# Side-chain swaps in a nanobody against a GIY-YIG nuclease family protein

The starting design was a nanobody modelled with all three CDR loops against a GIY-YIG nuclease family protein from Pseudomonadota. All structures and binding effects here were computed rather than measured, and may be mistaken.

Target sequence: MAVGAKDVVPNSGKTAVYSSTAEAGTVQYVGITDNIEARSAAHLSQKGIEIDAIPGLQNISRSDARAVEQVLIEYNGLDKNGGSLINKINSISTANPIYAQSLSRGTALLKAIGYPGFK

Starting nanobody: EVQLVESGGGVVQPGGSLRLSCAASGFLIGIGVMYWYRQAAGIERELIARITGPGNINYVDSVKGRFTISRDNSENTMYLQMNSLRAEDTGLYYCAKPQYDSANMDDSHIWGQGTLVTVSS

Backbone model:
């Protein structure tokens, strides 16, 4: 049985990292939420997109979720920068003093859950 | 602090090759979107190549087939291999990282200092 059913840091919070994938399999939106059901309903009504929580990142601390979110924004890229995401803005500014350590932490979490592209 | 440093520019004859390097600090260069730009005298900077985290690569038509963008994550360095160089490739070459500032919708990039490429006989 795969261990990926548990969160990467079990019982560390109530925040989920989620993504929306276009029909071609390309990630088109990333975000975080403490209420996946409410957020899913809002995204469907406002943007017409469906979201799924990322396995292993469903009940983690908000700071860890933000770190992962920023890494995924950078990884996929915003549409205006030639990437696939319809997100408008960052989770964490490059001017923020915690930026470098947040990228490091988020990358480590993505590697730990075996997220595609992170080894 | 996030910094980029280009190197590898020089003088080369038409038809020659150069390999430019972009060394990154303060972030992992292999994670996100990165660019190469160039600027000839009297002209605005031109985007010439882009790479994303998943590995999607785009080039402007004028360099397609001649230039190759790549990254070496163990060295935290991005490269631009330039082959079949022409006089019109002369210019100052920059690597750049997009800024994703949540407080601003500003498109400002983080730039290196540039490295000069001169193609002349």
């Amino acid at each position: 049985m795969a261990v990926g059913a548990k969160d990467v840091v079990p019982n560390s919070g109530k925040t989920a990292v989620y993504s929306s994938t276009a029909e071609a399999g390309t990630v088109q939106y990333v975000g975080i939420t403490d209420n996946i059901e409410a957020r899913s309903a809002a995204h469907l009504s406002q943007k017409g997109i469906e979201i799924d929580a990322i396995p292993g990142l469903q009940n983690i601390s908000r700071s860890d979720a933000r770190a992962v979110e920023q890494v995924l924004i950078e990884y996929n890229g915003l549409d205006k920068n030639g990437g696939s995401l319809i997100n408008k803005i960052n989770s964490i500014s490059t001017a923020n003093p915690i930026y470098a350590q947040s990228l490091s932490r988020g990358t480590a979490l993505l590697k730990a859950i075996g997220y595609p592209g992170f080894k | 602090e996030v910094q980029l440093v280009e190197s590898g520019g020089g003088v080369v004859q038409p038809g020659g090759s150069l390999r430019l390097s972009c060394a990154a600090s303060g972030f992992l260069i292999g994670i996100g979107v990165m660019y190469w730009y160039r600027q000839a005298a009297g002209i605005e900077r031109e985007l010439i190549a882009r790479i994303t985290g998943p590995g999607n690569i785009n080039y402007v038509d004028s360099v397609k087939g001649r230039f190759t963008i790549s990254r070496d994550n163990s060295e935290n360095t991005m490269y631009l291999q330039m082959n079949s160089l022409r006089a019109e490739d002369t210019g100052l070459y920059y690597c750049a990282k997009p800024q994703y500032d949540s407080a601003n919708m500003d498109d400002s990039h983080i730039w290196g200092q540039g490295t000069l490429v001169t193609v002349s006989s």

Numbering is sequential along each chain, with no antibody scheme. Binder V33 and G53 formed backbone hydrogen bonds with E74 and Y75 on a target helix, and binder K97 made a salt bridge to that same E74. Binder Y35 hydrogen-bonded to target N81, while binder Y100 nestled among target I73, E74, L78, N81 and N90.

Each variant was built on the best design so far, called the parent sequence.

## S102K and I110L

Together, S102K and I110L were predicted to weaken binding. In CDR3, S102 had rested against target I89, and I110 had grazed target T94. The variant could not be placed reliably, leaving the cause unclear, and both swaps were dropped.

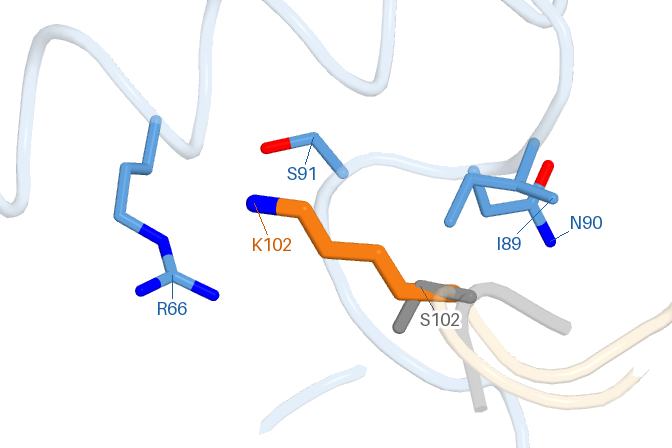
S102K near target I89 and N90, with the old side chain gray, the new one orange and target residues blue. In every panel, a dashed line is a polar contact in that particular model; the text follows the consensus of the predictions, so the two can differ.

## P54L and Y100E

The pair P54L and Y100E was expected to hurt and was set aside. P54 in CDR2 had leaned on target Y75. No dependable pose emerged, but replacing the Y100 ring with an acid near target E74 may have traded packing for repulsion.

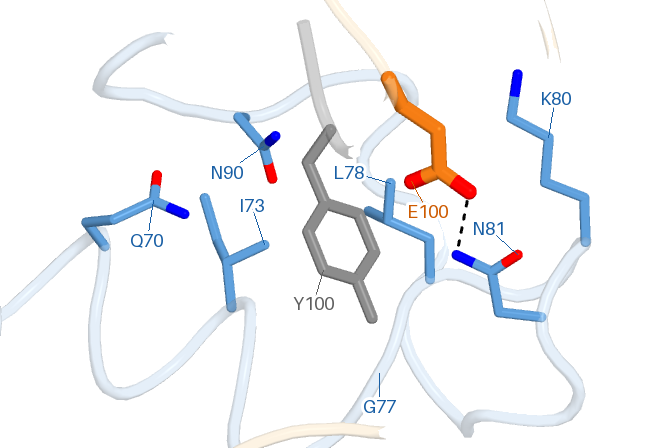
Y100E among target I73, L78, N81 and N90.

## V33Y

V33Y, in CDR1, was predicted to strengthen binding and entered the parent sequence. Valine's backbone bond to target E74 gave way to a hydrogen bond with the backbone of target N76, plus packing on N76, G77 and G83. Glycines leave the main chain exposed, which may have suited a flat ring with a polar tip.

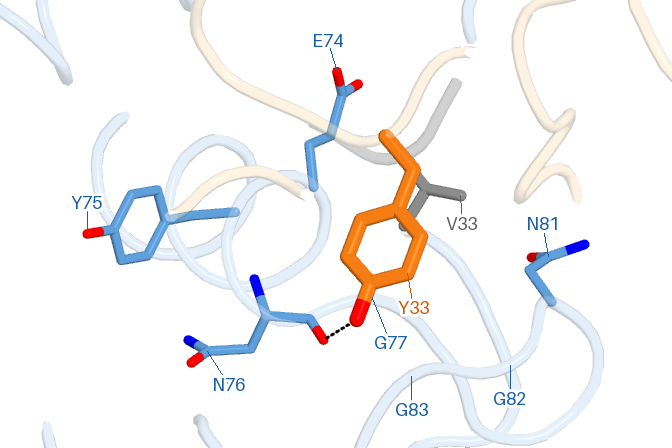
V33Y beside target N76, G77 and G83.

## G32A and Y33H

Combining G32A with Y33H was predicted to diminish binding sharply, so neither stayed. G32 had only brushed target E74 and Y75. With no trustworthy structure, one can only suggest that alanine restricted CDR1 or that the shorter histidine failed to reach target N76.

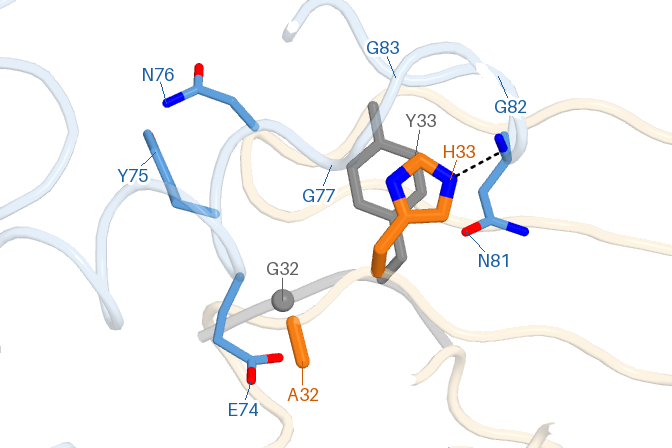
G32A and Y33H near target E74, Y75 and N76.

## G32E and S102G

G32E with S102G was expected to hurt badly and was discarded. Both original residues had made only glancing contact, G32 with target E74 and Y75, and S102 with target I89. The variant's placement was too uncertain to show why they mattered.

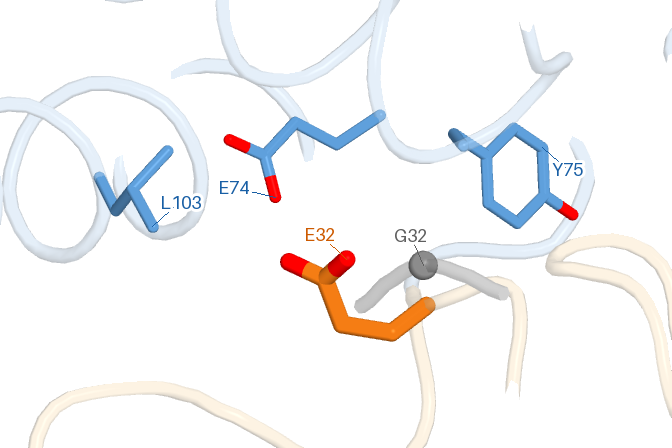
G32E near target E74, Y75 and L103.

## G32E

Alone, G32E was predicted to weaken binding greatly, and the parent sequence stood. Again no reliable pose formed, so glutamate was enough to cause a loss in this background. It added bulk and negative charge where glycine had skimmed target E74.

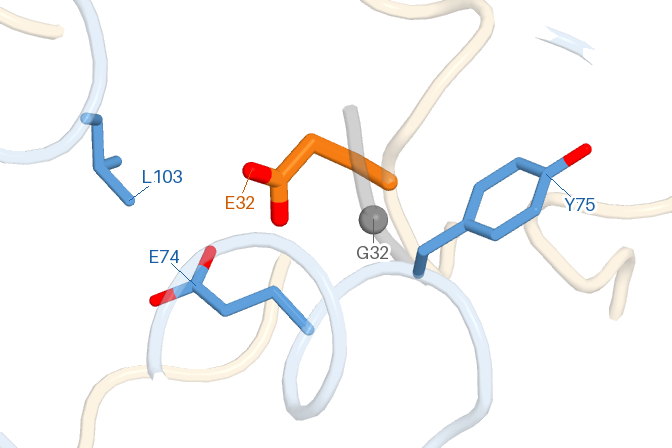
The single swap G32E beside target E74 and Y75.

## G32E, S102G and H109K

The trio G32E, S102G and H109K was predicted to boost binding, and all three were carried forward. E32 packed against target E74 despite their like charges, and the G102 backbone bonded to target N90. Binder I31 gained a backbone bond to target Y75, while K97 lost its salt bridge.

Only H109K separated this variant from the earlier pair, so it made the difference in that setting. Yet H109 had scarcely met target N81, and K109 held no lasting contact. Lysine may have offset the added negative charge, but the contacts do not explain the reversal.

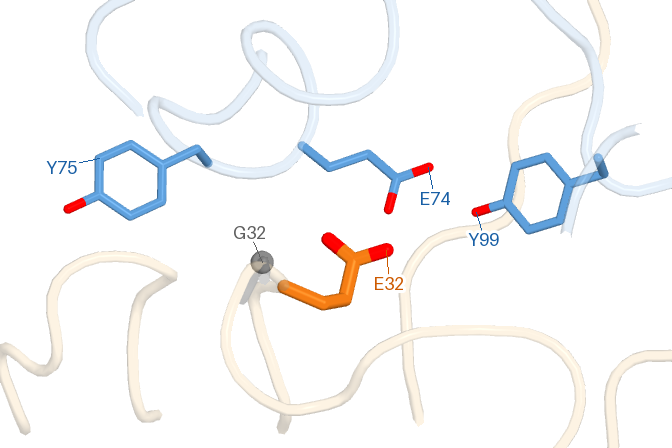
G32E with target E74, Y75 and Y99.

## Y35T

Y35T was expected to hurt severely and was not kept. This CDR1 tyrosine had hydrogen-bonded to the backbone of target N81. Threonine also carries a hydroxyl, but probably on too short a side chain, though no credible pose was available to check.

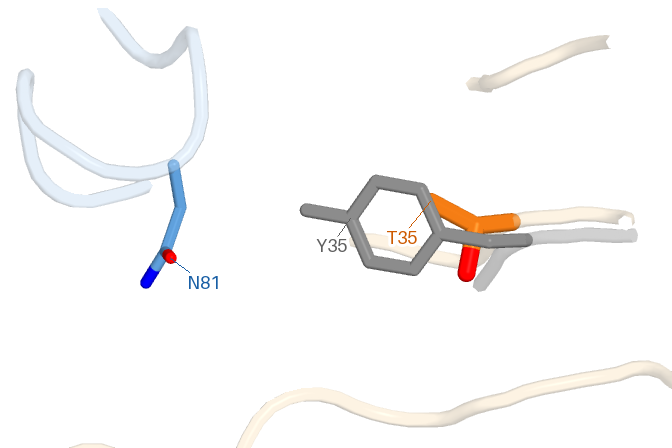
Y35T beside target N81.

## I31E, K97F and Y100T

Swapping in I31E, K97F and Y100T was predicted to diminish binding greatly, and none was retained. I31 had packed against target V71 and F118, K97 had bonded to target Y99, and Y100 had touched target E74, L78, N90 and Y99. The variant found no convincing fit, and losing any of these interactions could have contributed.

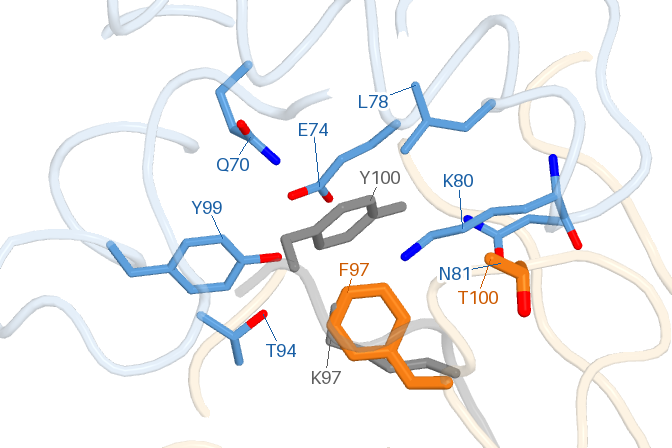
Y100T and K97F near target E74, T94 and Y99, with the variant laid onto the earlier design's pose.

## G102D and M105D

G102D plus M105D was predicted to weaken binding markedly, leaving the parent sequence unchanged. The G102 backbone had bonded to target N90, and M105 had lain against target K88. The new arrangement was unresolved, but two more acids may have disturbed an already acidic CDR3.

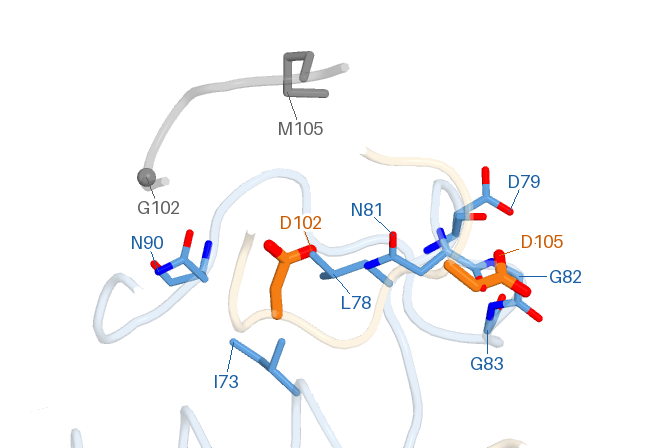
G102D and M105D near target L78, D79 and N90, with the variant overlaid on the earlier design's pose.

## R50K, Y100L and A103G

As a set, R50K, Y100L and A103G were expected to hurt considerably and were rejected. R50 had bonded to the backbone of target G82, and A103 had grazed target I89. Leucine lacks the broad face that Y100 offered the target, but without a firm pose or separate swaps, the cause stayed open.

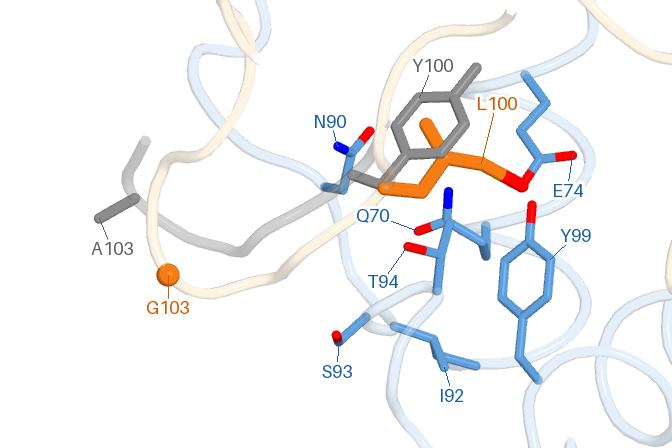
Y100L and A103G near target E74, N90 and T94.

## F27T and D101N

F27T with D101N was expected to help, and both joined the parent sequence. Before and after, binder position 27 lightly touched target Y99 and L103, as position 101 did target N90 and S93. Binder I31 lost its packing on target V71. These contacts offer no clear reason for the gain.

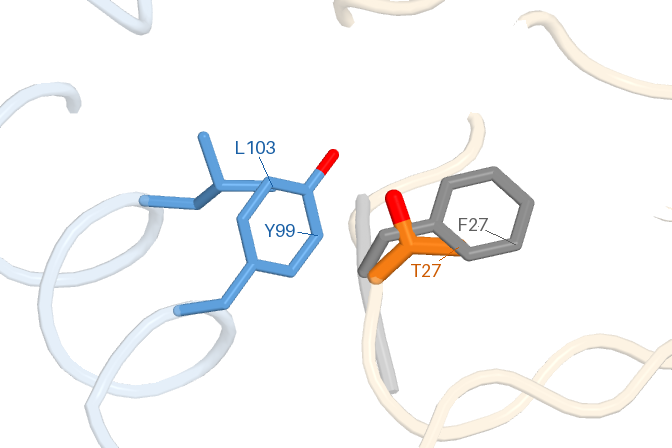
F27T beside target Y99 and L103.

## Y33I, N104P and M105G

The combination of Y33I, N104P and M105G was predicted to diminish binding steeply and was dropped. I33 exchanged tyrosine's bond to target N76 for a backbone bond to target E74. P104 bonded through its backbone to target K80 and packed on target I89, while position 105 remained marginal. However, binder L28 and Y100 lost packing on target L103 and L78, respectively. Proline and glycine side by side may have reshaped CDR3 unfavorably.

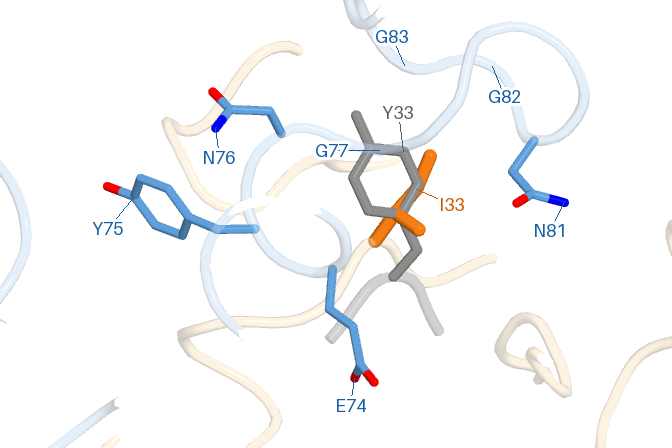
Y33I near target E74, N76 and N81.

## Y33I and P98L

Paired with P98L, Y33I was predicted to strengthen binding, and this variant became the parent sequence. I33 again bonded to the backbone of target E74, and L98 kept proline's contact with target N81. The nanobody shifted, loosening V2 and L28 from the target while engaging CDR2: R50, G53 and P54 gained contacts with target G82, Y75 and N76, respectively. Y33I thus appeared in both a loss and a gain, suggesting that its companions mattered.

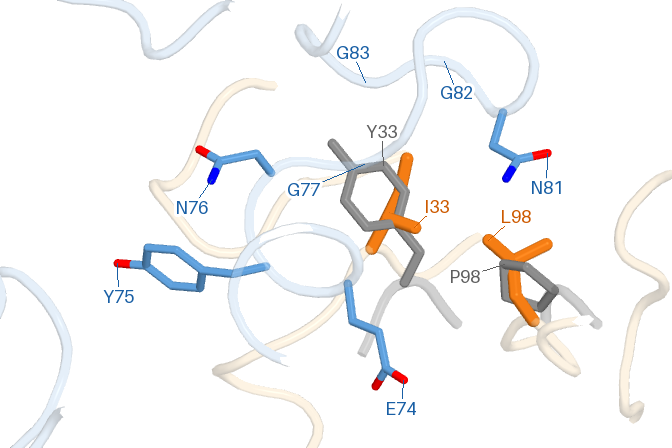
Y33I and P98L among target E74, N81 and G82.

## I31T and Y100A

I31T alongside Y100A was expected to hurt substantially, and neither was adopted. I31 had rested on target F118, and Y100 on target E74 and N90. No secure pose resulted, plausibly because both swaps removed packing surface.

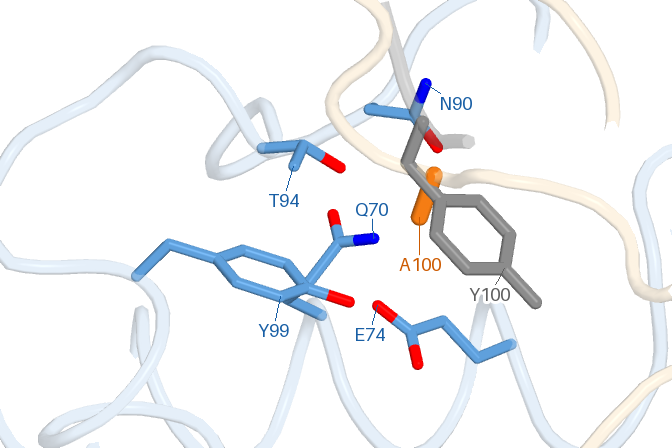
Y100A near target E74, N90 and T94, with the variant placed on the earlier design's pose.

## G53S

The CDR2 swap G53S was predicted to weaken binding drastically, so glycine stayed. Its backbone bond to target Y75 vanished, and serine found no stable partner. The nanobody moved, also breaking the bond between binder I33 and target E74. Such a close backbone approach may leave no room for a side chain.

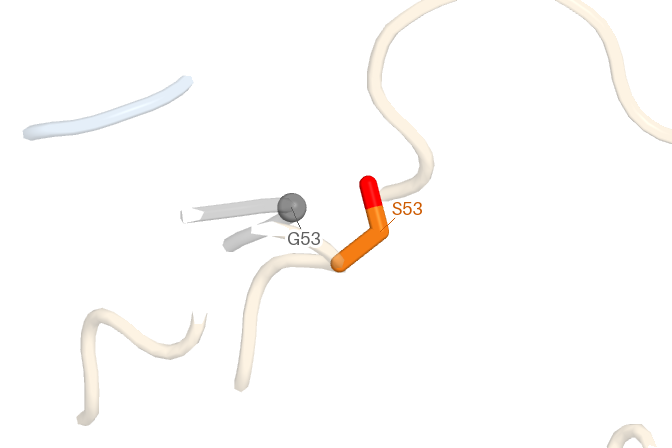
G53S with the old binder laid onto the new pose and no target residue close enough to draw.

## G102L

G102L was predicted to diminish binding heavily and was not carried forward. Glycine had only brushed target S93, whereas leucine packed along target S91, I92 and S93. New backbone bonds appeared elsewhere, but binder D106 lost its salt bridge to target K80. That loss, or strain in CDR3, may have outweighed the added contact.

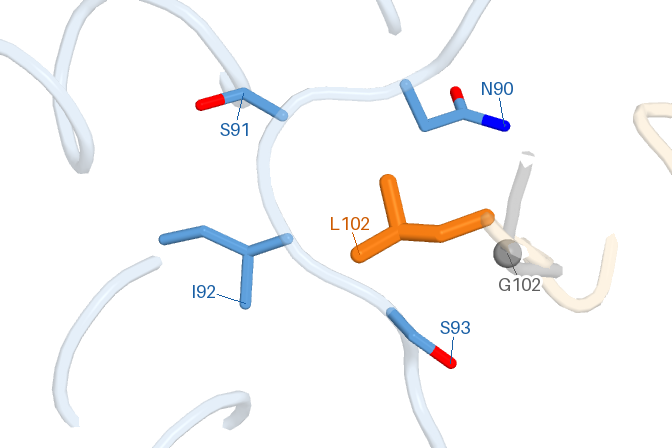
G102L beside target N90, S91, I92 and S93.

## The resulting design and what this target wants

The best design came from the Y33I and P98L variant and was predicted to bind far better than the start. Overall, it carried F27T, G32E, V33I, P98L, D101N, S102G and H109K.

Final sequence: EVQLVESGGGVVQPGGSLRLSCAASGTLIGIEIMYWYRQAAGIERELIARITGPGNINYVDSVKGRFTISRDNSENTMYLQMNSLRAEDTGLYYCAKLQYNGANMDDSKIWGQGTLVTVSS

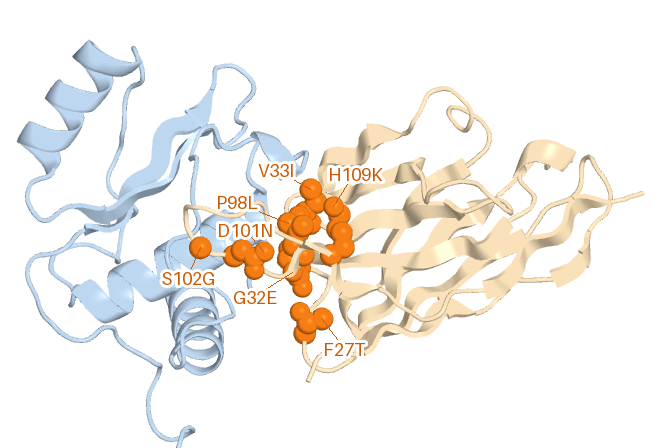
The final complex, with the target pale blue, the binder pale orange and side chains that differ from the start as orange spheres.

The predictions favor a binder that meets target E74 and Y75 backbone to backbone, through position 33 and a glycine at 53. They also favor tyrosine at 35, long enough to reach the backbone of target N81. In CDR3 they lean toward an aromatic Y100 against target E74 and N90, a small residue at 102, and an acidic D106 paired with target K80. Support for Y100, and for hydrophobic I31 against target F118, is less direct because neither was swapped alone, and D106 was never varied.

The predictions argue against shortening binder Y35, adding a side chain at 53, or putting bulk at 102. Glutamate at 32 and isoleucine at 33 were favored only with particular companions, so neither should be copied into another design on its own.